# Fitting an antibody to the loops and acidic groups of a family 19 glycoside hydrolase

This site asked a binder to handle several kinds of chemistry at once. Its loops presented aromatic rings and prolines, which favor close nonpolar packing, among acidic side chains and exposed backbone groups, which need polar partners when they lose their water. The target was a glycoside hydrolase family 19 catalytic domain-containing protein from Actinomycetes, possibly just one domain of it, and the binder was an antibody Fv.

Target sequence: MKKQEAAAFLANVSHETGGLVYVVEQKTANYPTYCDWSQPYGCPAGQAAYYGRGPIQLSWNFNYKAADDALGIDLLNNPNQVQNDASVAWKTGLWYWNTQSGPGTMTGHGAMVDGAGFGQTVRSINGSLECDGKNPAQVQSRVDAYQRFSGILGVSPGGNLYC

Starting antibody: VH: EVQLVQSGAEVKKPGESLKISCKGSGYISISLLTAWVRQMPGKGLEWMGMIRPSNSETRYSPSFQGQVTISADKSITTAYLQWSSLKASDTAMYYCARVGEKGPGAFSYWGQGTLVTVSS VL: DIVMTQTPLSSPVTLGQPASISCRSSQSLWARNRPAQLSWLQQRPGQPPRLLIYKVSNLYSGVPDRFSGSGAGTDFTLKISRVEAEDVGVYYCMQFLGDTPTFGGGTKVEIK

Predicted starting complex, target first:
């Protein structure tokens, strides 16, 4: 069970970062889109400052604010720490996995512990853009990595691999 | 209880200036956006622009950019919509709305509306 | 600007029967790490709009549970399970992606 969750987490990390090659979102044209101006705290680091960083590609001013609140690290004003400080990078990745459902209905941790399956971990990270037929190739890439990592760790991948 | 109370109906002539107001009471956060929405007679809703009262950061719909001025006085929790020179086509109902504390991205609170009539 | 297209324009409904209102966006309202910012408003005759549903499916405080919202892709739906006389009015969908909200054209619900 714990090895199965580790395989699921690392598969999503690998997909988000190109195998840990790209820990910063490469499509800079997307950067201004990650400011939800309706949030009361706004985007004090700038309109284009809350782009994907770290092992889970943390994005959006509200996700940086939530991580800021939970970890006691000033990420709202200094989001580059998720890129530039390895401890911060992994703390925010694990925080998201354990506490945030994102576009999904459950956290990545909850999906694995409760037996909902790997597909729901994909949904919590990027389900709005990949699940339900929106990008089956991207979903398959995550599933392939998960099956490979499950094999390396000597655990069954379980069922419900797709969203 | 959050309430938005707008200034009273206005009857104006083309070319005149006008400033209408939207005062919040009850639970009030000056960090939350206040919007102005136009409804022409028998028509739907049109977003005109928004302001964050705490820092006066303002955004306008492209259709209304340069046509109106949105401002706020955070000390009295009041937002304003202003025209320097009214046109007959400005005849409409004008609503203010605010985003909610627990649900940003939606207008949780609405004023009662201010009817503006512009005729010669 | 994101165009929101509502259908039908008018929905005459028998009391106690269901009603269904559709809203389609000109582009996806879904984004990485974010739920869609789609809301539904009700405007009763002679009254200001009021919020019914936010973030696609969340019922706003004080709204009866006969109202529900759903959505997938660019298609969103407001349902009233059993229409009551007080439900007469115009219903608008609204998107708030980024800093430029836009409204649908409205759907009039009336009792036949």
């Amino acid at each position: 069970m714990k090895k199965q969750e580790a395989a699921a987490f690392l598969a999503n990390v690998s997909h988000e970062t190109g195998g840990l090659v790209y820990v910063v979102e490469q499509k800079t044209a997307n950067y201004p889109t990650y400011c939800d101006w309706s949030q009361p705290y706004g985007c004090p680091a700038g309109q284009a400052a809350y782009y994907g960083r770290g092992p889970i590609q943390l994005s959006w001013n509200f996700n940086y604010k939530a991580a800021d609140d939970a970890l006691g690290i000033d990420l709202l004003n200094n989001p580059n720490q998720v890129q530039n400080d390895a401890s911060v990078a992994w703390k925010t990745g694990l925080w998201y996995w354990n506490t945030q459902s994102g576009p999904g209905t459950m956290t990545g941790h909850g999906a694995m512990v409760d037996g909902a399956g790997f597909g729901q971990t994909v949904r919590s990270i990027n389900g709005s853009l990949e699940c339900d037929g929106k990008n089956p190739a991207q979903v398959q890439s995550r599933v392939d990595a998960y099956q490979r990592f499950s094999g390396i760790l000597g655990v069954s991948p379980g069922g419900n691999l797709y969203c | 209880e959050v309430q938005l109370v707008q200034s009273g109906a206005e009857v104006k002539k083309p070319g005149e200036s006008l400033k209408i107001s939207c005062k919040g009471s009850g639970y009030i956060s000056i960090s939350l956006l206040t919007a102005w929405v136009r409804q022409m007679p028998g028509k739907g809703l049109e977003w005109m622009g928004m302001i964050r009262p705490s820092n006066s950061e303002t955004r306008y719909s492209p259709s209304f950019q340069g046509q109106v001025t949105i401002s706020a006085d955070k000390s009295i929790t009041t937002a304003y919509l202003q025209w320097s020179s009214l046109k007959a086509s400005d005849t409409a109902m004008y609503y203010c709305a605010r985003v909610g504390e627990k649900g940003p991205g939606a207008f949780s609170y609405w004023g009662q509306g201010t009817l503006v009539t512009v005729s010669s | 600007d994101i165009v929101m297209t509502q259908t039908p324009l008018s929905s005459p409904v028998t009391l106690g029967q269901p009603a269904s209102i559709s809203c389609r966006s000109s582009q996806s309202l879904w984004a990485r790490n974010r739920p869609a910012q789609l809301s539904w408003l009700q405007q009763r005759p002679g009254q200001p709009p009021r919020l019914l549903i936010y973030k696609v499916s969340n019922l706003y405080s004080g709204v009866p549970d006969r109202f529900s919202g759903s959505g997938a892709g660019t298609d969103f739906t407001l349902k009233i399970s059993r229409v009551e006389a007080e439900d007469v009015g115009v219903y608008y969908c609204m998107q708030f992606l980024g800093d430029t909200p836009t409204f649908g054209g409205g759907t009039k619900v009336e009792i036949k």

Nothing here was measured: the structures were predicted, and each effect on binding reflects a model's assessment of the interface. Residues are numbered sequentially along each chain, without an antibody numbering scheme.

In the starting model, the heavy-chain loops and light-chain CDR3 gathered around the target loop from W37 to P40. Light-chain CDR1 reached a second patch that included target E16, E25, W60 and S128.

## Design 1: heavy-chain R52Q

Heavy-chain R52, in CDR2, hydrogen-bonded to the backbone of target W37, Q39 and P40. With glutamine there, the design underperformed the start in silico and was dropped.

The model could not place this variant with confidence, so its contacts were unknown. Glutamine is shorter and uncharged, and probably could not bridge the backbone carbonyls as a guanidinium group can.

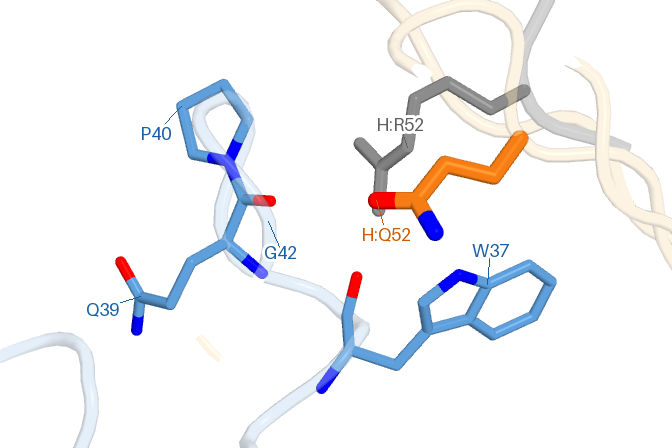
Heavy-chain R52Q is overlaid on the earlier design's pose, with the old side chain in gray, the new one in orange and target W37, Q39, P40 and G42 in blue. Here and below, any dashes link polar atoms that lie close in one sampled model; some don't hold up in repeat predictions, and the text doesn't count them.

## Design 2: light-chain R34Y

Light-chain R34, in CDR1, lay against target W60 and F62. Changing it to tyrosine gave a predicted loss, and the start remained the running best.

The tyrosine kept both aromatic neighbors and added a hydrogen bond to target D36, so the contacts did not explain the result. Losing a positive charge near an acidic surface may have mattered.

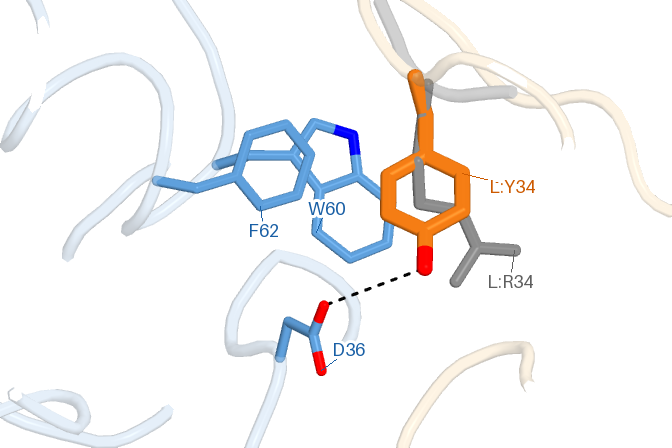
Light-chain R34Y is shown with target D36, W60 and F62.

## Design 3: light-chain W30A

Light-chain W30, also in CDR1, rested on target S128. Cut back to alanine, it gave a design that outperformed the start in silico and became the running best.

The alanine met both target S128 and L129, and elsewhere heavy-chain V99 came into contact with target S38. The bulky indole may have held the antibody off the surface, whereas a methyl group let it settle.

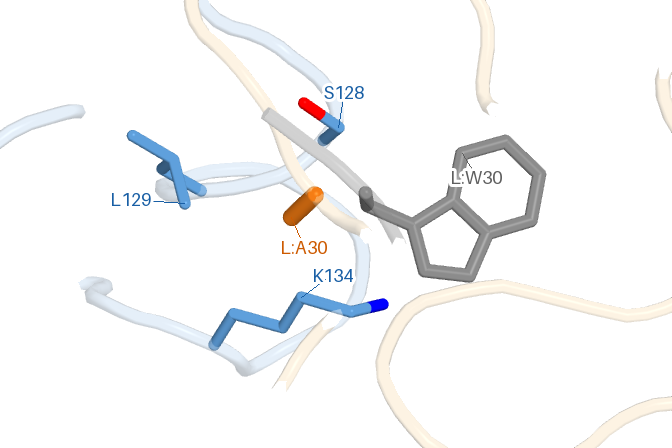
Light-chain W30A is shown beside target S128, L129 and K134.

## Design 4: light-chain A30Q/G98W

Light-chain A30 sat against target S128 and L129, while light-chain G98, in CDR3, shared a main-chain hydrogen bond with target W37. Replacing them with glutamine and tryptophan brought a large predicted loss, and neither change was kept.

The glutamine touched only target S128, and the tryptophan lay against target T33 and W60. Heavy-chain R59 gained a hydrogen bond to target Q47, while light-chain F96 lost contact with target W37. Added bulk may have shifted the antibody, though the cost could not be assigned to either change alone.

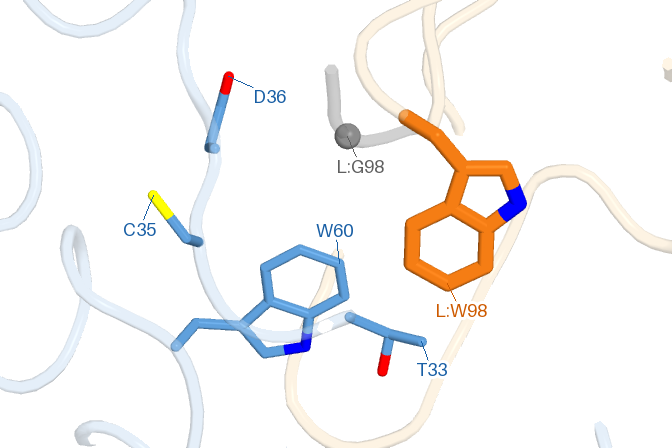
Light-chain G98W is shown with target T33, C35, D36 and W60.

## Design 5: light-chain N33G/Q37L

Both changes fell in CDR1. Light-chain N33 hydrogen-bonded to the backbone of target S59 and I125, touched target Y96, and bonded through its own backbone to target N63. Light-chain Q37 hydrogen-bonded to target D36. By the model, the variant was far less likely to bind than the running best, which stayed in place.

No reliable pose emerged. Neither glycine nor leucine can make side-chain hydrogen bonds, and glycine also loosens a loop, so either change could have been responsible.

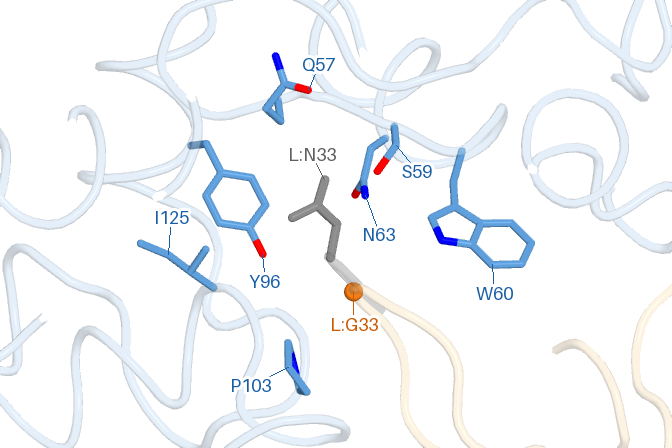
Light-chain N33G is shown among target S59, W60, N63, Y96 and I125.

## Design 6: light-chain R34Y/P35V

Light-chain R34 leaned on target W60 and F62, and its CDR1 neighbor P35 only grazed target G102 and P103. Tyrosine and valine together produced a predicted gain, and both joined light-chain W30A in the running best.

The tyrosine retained the aromatic contacts and its backbone bonded to target S128, while the valine settled against target P103. Light-chain A31 gave up its backbone bond to target S128, and light-chain N33 left target Y96. Since the tyrosine alone had underperformed in design 2, removing the proline plausibly let the loop rearrange around it. However, valine was never tried alone, and design 2 still carried light-chain W30.

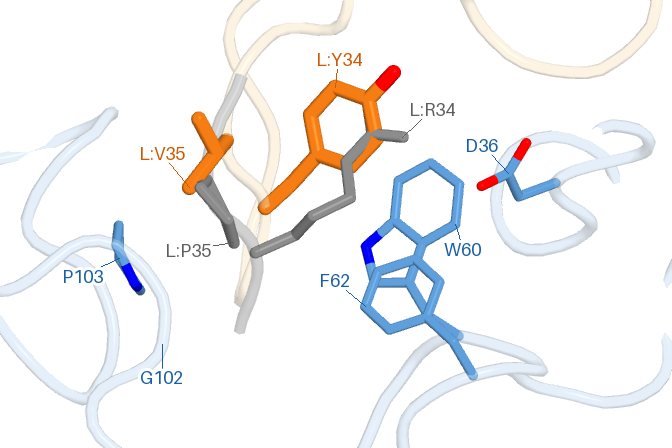
Light-chain R34Y/P35V is shown with target D36, W60, F62, G102 and P103.

## Design 7: light-chain A30V

Light-chain A30 now contacted target S128. Valine in its place underperformed the running best in silico, so alanine stayed.

The valine reached target S128 and L129, and light-chain L97 met target W60. The backbone bond to target S128 moved from light-chain Y34 back to light-chain A31. A branched side chain may thus have partly undone the loop arrangement of design 6.

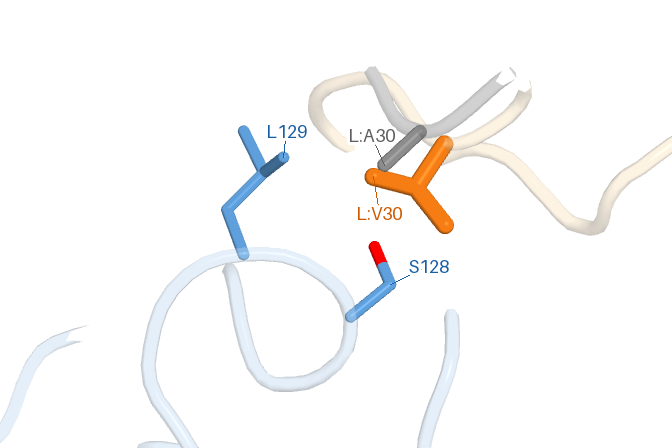
Light-chain A30V is shown next to target S128 and L129.

## Design 8: heavy-chain T58W

Heavy-chain T58, in CDR2, made only glancing contact with target W37. Tryptophan left predicted binding about the same and was not carried forward.

The much larger residue still only brushed target W37, which suggested that its side chain pointed away from the interface.

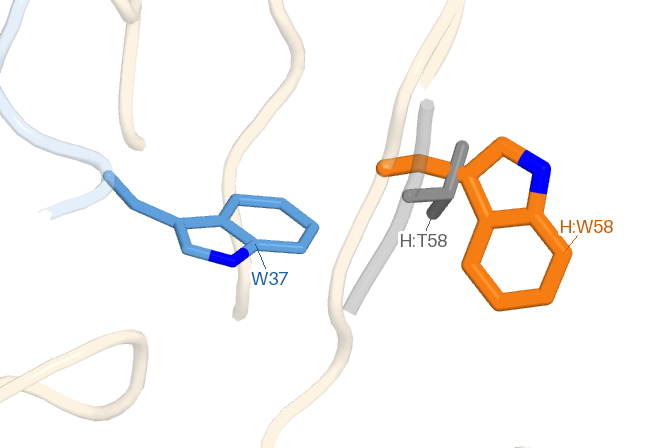
Heavy-chain T58W is shown near target W37.

## Design 9: heavy-chain L32I

Heavy-chain L32, in CDR1, rested against target P40. The isoleucine variant came out roughly level with the running best in silico, and leucine was retained.

Isoleucine made the same contact. The proline ring apparently accepted either branching pattern in a nonpolar partner of this size.

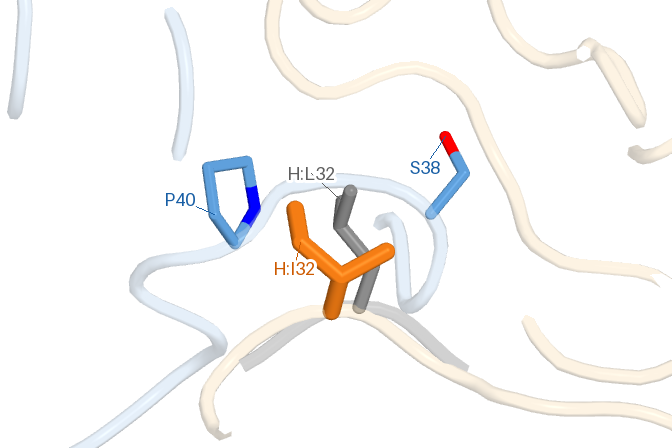
Heavy-chain L32I is shown with target S38 and P40.

## Design 10: light-chain Y34F

Light-chain Y34 lay on target W60 and F62, with its backbone bonded to target S128. Removing its hydroxyl made the antibody less likely to bind, by the model, and tyrosine was kept.

Phenylalanine preserved those interactions. Heavy-chain L33, E57 and P104 gained contacts with target S38, W37 and Q39, respectively, but light-chain G98 lost its main-chain bond to target W37. The local contacts did not explain the hydroxyl's value, although a shift in the overall pose may have contributed.

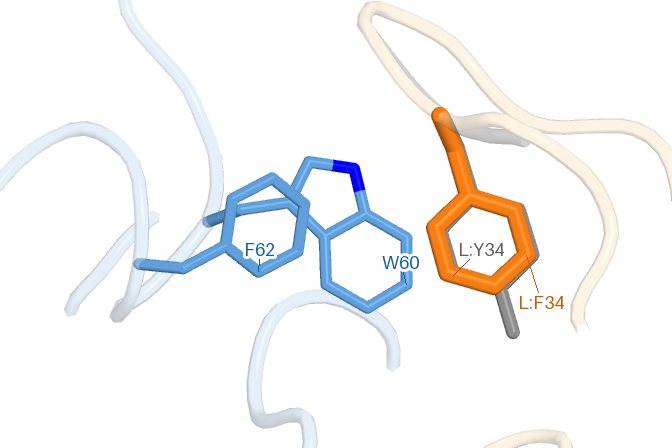
Light-chain Y34F is shown beside target W60 and F62.

## Design 11: heavy-chain V99I

Heavy-chain V99, in CDR3, touched target S38. Lengthening it to isoleucine made no clear predicted difference, and the running best stood.

Isoleucine still met target S38, and its extra carbon seemed to find neither a new partner nor an obstacle.

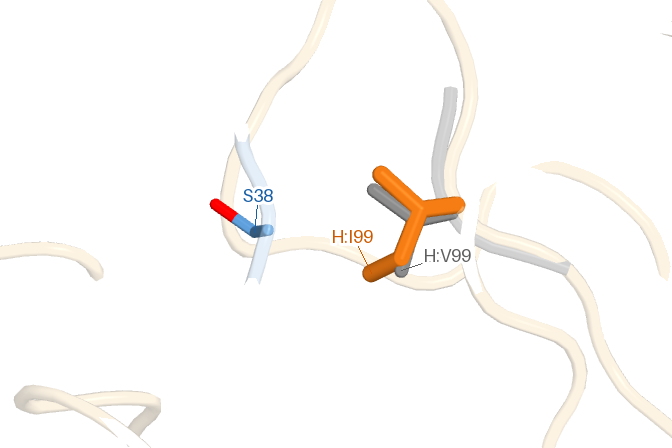
Heavy-chain V99I is shown with target S38.

## Design 12: heavy-chain R52M/light-chain L97I

Heavy-chain R52 was hydrogen-bonded to the backbone of target W37 and Q39, while light-chain L97, in CDR3, skimmed target W60. The double change underperformed by a wide margin in silico and was discarded.

Methionine lay against target W37 and G42 without hydrogen bonding, the isoleucine had no consistent target contact, and heavy-chain S31 came away from target P40. The changes were not separated, but design 1 made the missing arginine the likelier cause.

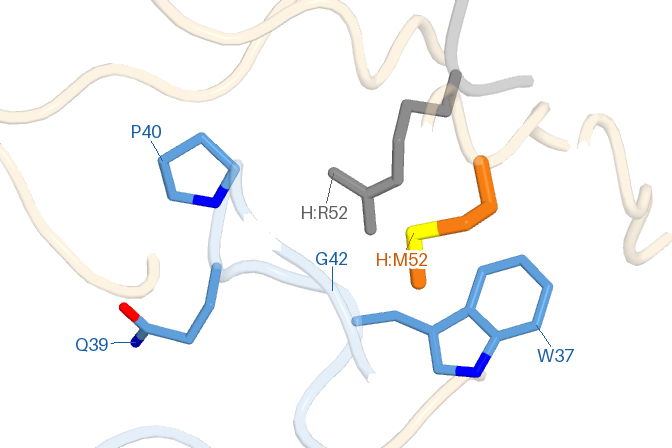
Heavy-chain R52M is shown with target W37, Q39, P40 and G42.

## Design 13: light-chain N33R

Light-chain N33 still hydrogen-bonded to the backbone of target S59 and I125. With arginine there, the model judged the antibody more likely to bind, and this became the running best.

The arginine formed a salt bridge with target E16, bonded to the backbone of target I56 and I125, and ran alongside target Y96 and I125. Next door, light-chain R32 gained hydrogen bonds to target Y34 and S59. Arginine probably suited this spot because its long stem could pack while its charged tip reached both a carboxylate and backbone carbonyls.

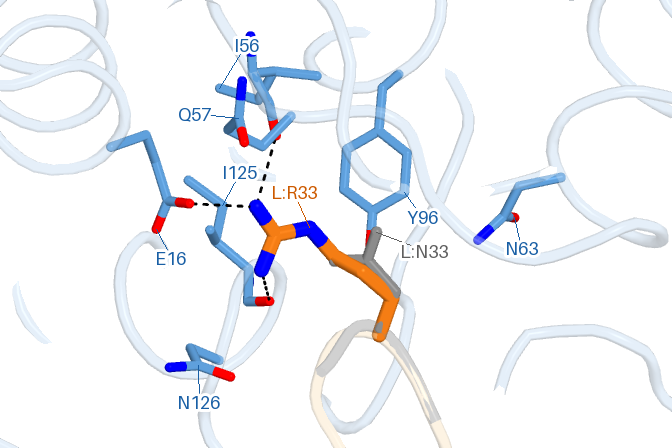
Light-chain N33R is shown among target E16, I56, Y96, I125 and N126.

## Design 14: light-chain R32M

Light-chain R32, in CDR1, formed a salt bridge with target E25, hydrogen-bonded to target Y34 and S59, and bonded through its backbone to target W60. The predicted loss with methionine was large, so arginine stayed.

Methionine kept the backbone bond and touched target Y34, but the polar side-chain interactions vanished. New hydrogen bonds joined heavy-chain E57 to target W37 and light-chain R33 to target N126, while light-chain G98 lost its bond to target W37. A long side chain was apparently not enough without charge and hydrogen-bond donors.

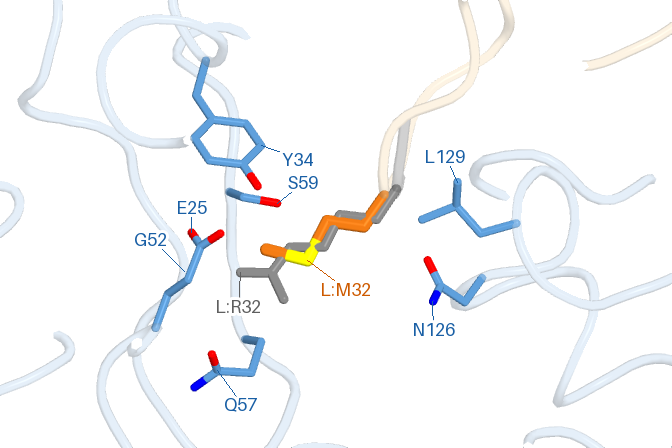
Light-chain R32M is shown with target E25, Y34, S59 and N126.

## Design 15: light-chain A30L

Light-chain A30 by now only brushed target S128 and L129. Leucine underperformed the running best in silico and was not adopted.

It made fuller contact with both residues and reached target K134 as well. As with tryptophan and valine, the extra bulk may have kept the rest of the loop from seating well.

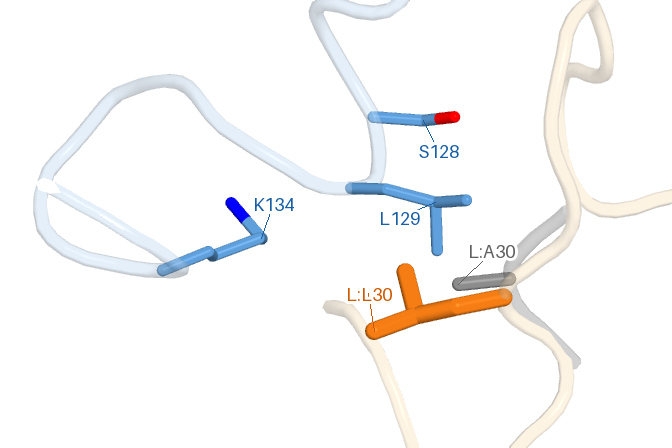
Light-chain A30L is shown beside target S128, L129 and K134.

## The final antibody

The overall best was design 13, which carried light-chain W30A/N33R/R34Y/P35V, all in CDR1, and an unchanged heavy chain. It far outperformed the start in silico, and its interface was predicted with confidence.

Final sequence: VH: EVQLVQSGAEVKKPGESLKISCKGSGYISISLLTAWVRQMPGKGLEWMGMIRPSNSETRYSPSFQGQVTISADKSITTAYLQWSSLKASDTAMYYCARVGEKGPGAFSYWGQGTLVTVSS VL: DIVMTQTPLSSPVTLGQPASISCRSSQSLAARRYVAQLSWLQQRPGQPPRLLIYKVSNLYSGVPDRFSGSGAGTDFTLKISRVEAEDVGVYYCMQFLGDTPTFGGGTKVEIK

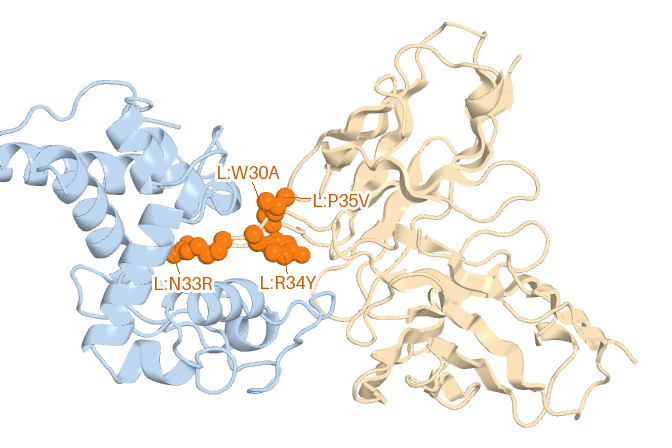
The final complex is shown with the target in pale blue, the antibody in pale orange and the side chains that differ from the start as orange spheres.

## What this target wants from a binder

The predictions favored arginine wherever it could reach the target's glutamates or clustered backbone carbonyls: light-chain R32 at target E25, light-chain R33 at target E16, and heavy-chain R52 along target W37 to P40. They also favored light-chain Y34 and V35 as a pair, with the ring on target W60 and F62 and the valine on target P103. Light-chain Q37 and G98 supplied further hydrogen bonds, though neither was tested alone. Heavy-chain positions 32 and 99 accepted similar aliphatic residues, and heavy-chain position 58 tolerated bulk without benefit.

The predictions argued against neutral replacements for the arginines, phenylalanine at light-chain position 34, and tyrosine there in the otherwise unchanged starting loop. They also favored keeping light-chain position 30 as small as alanine, since larger residues fared worse in silico even when they touched more of the target.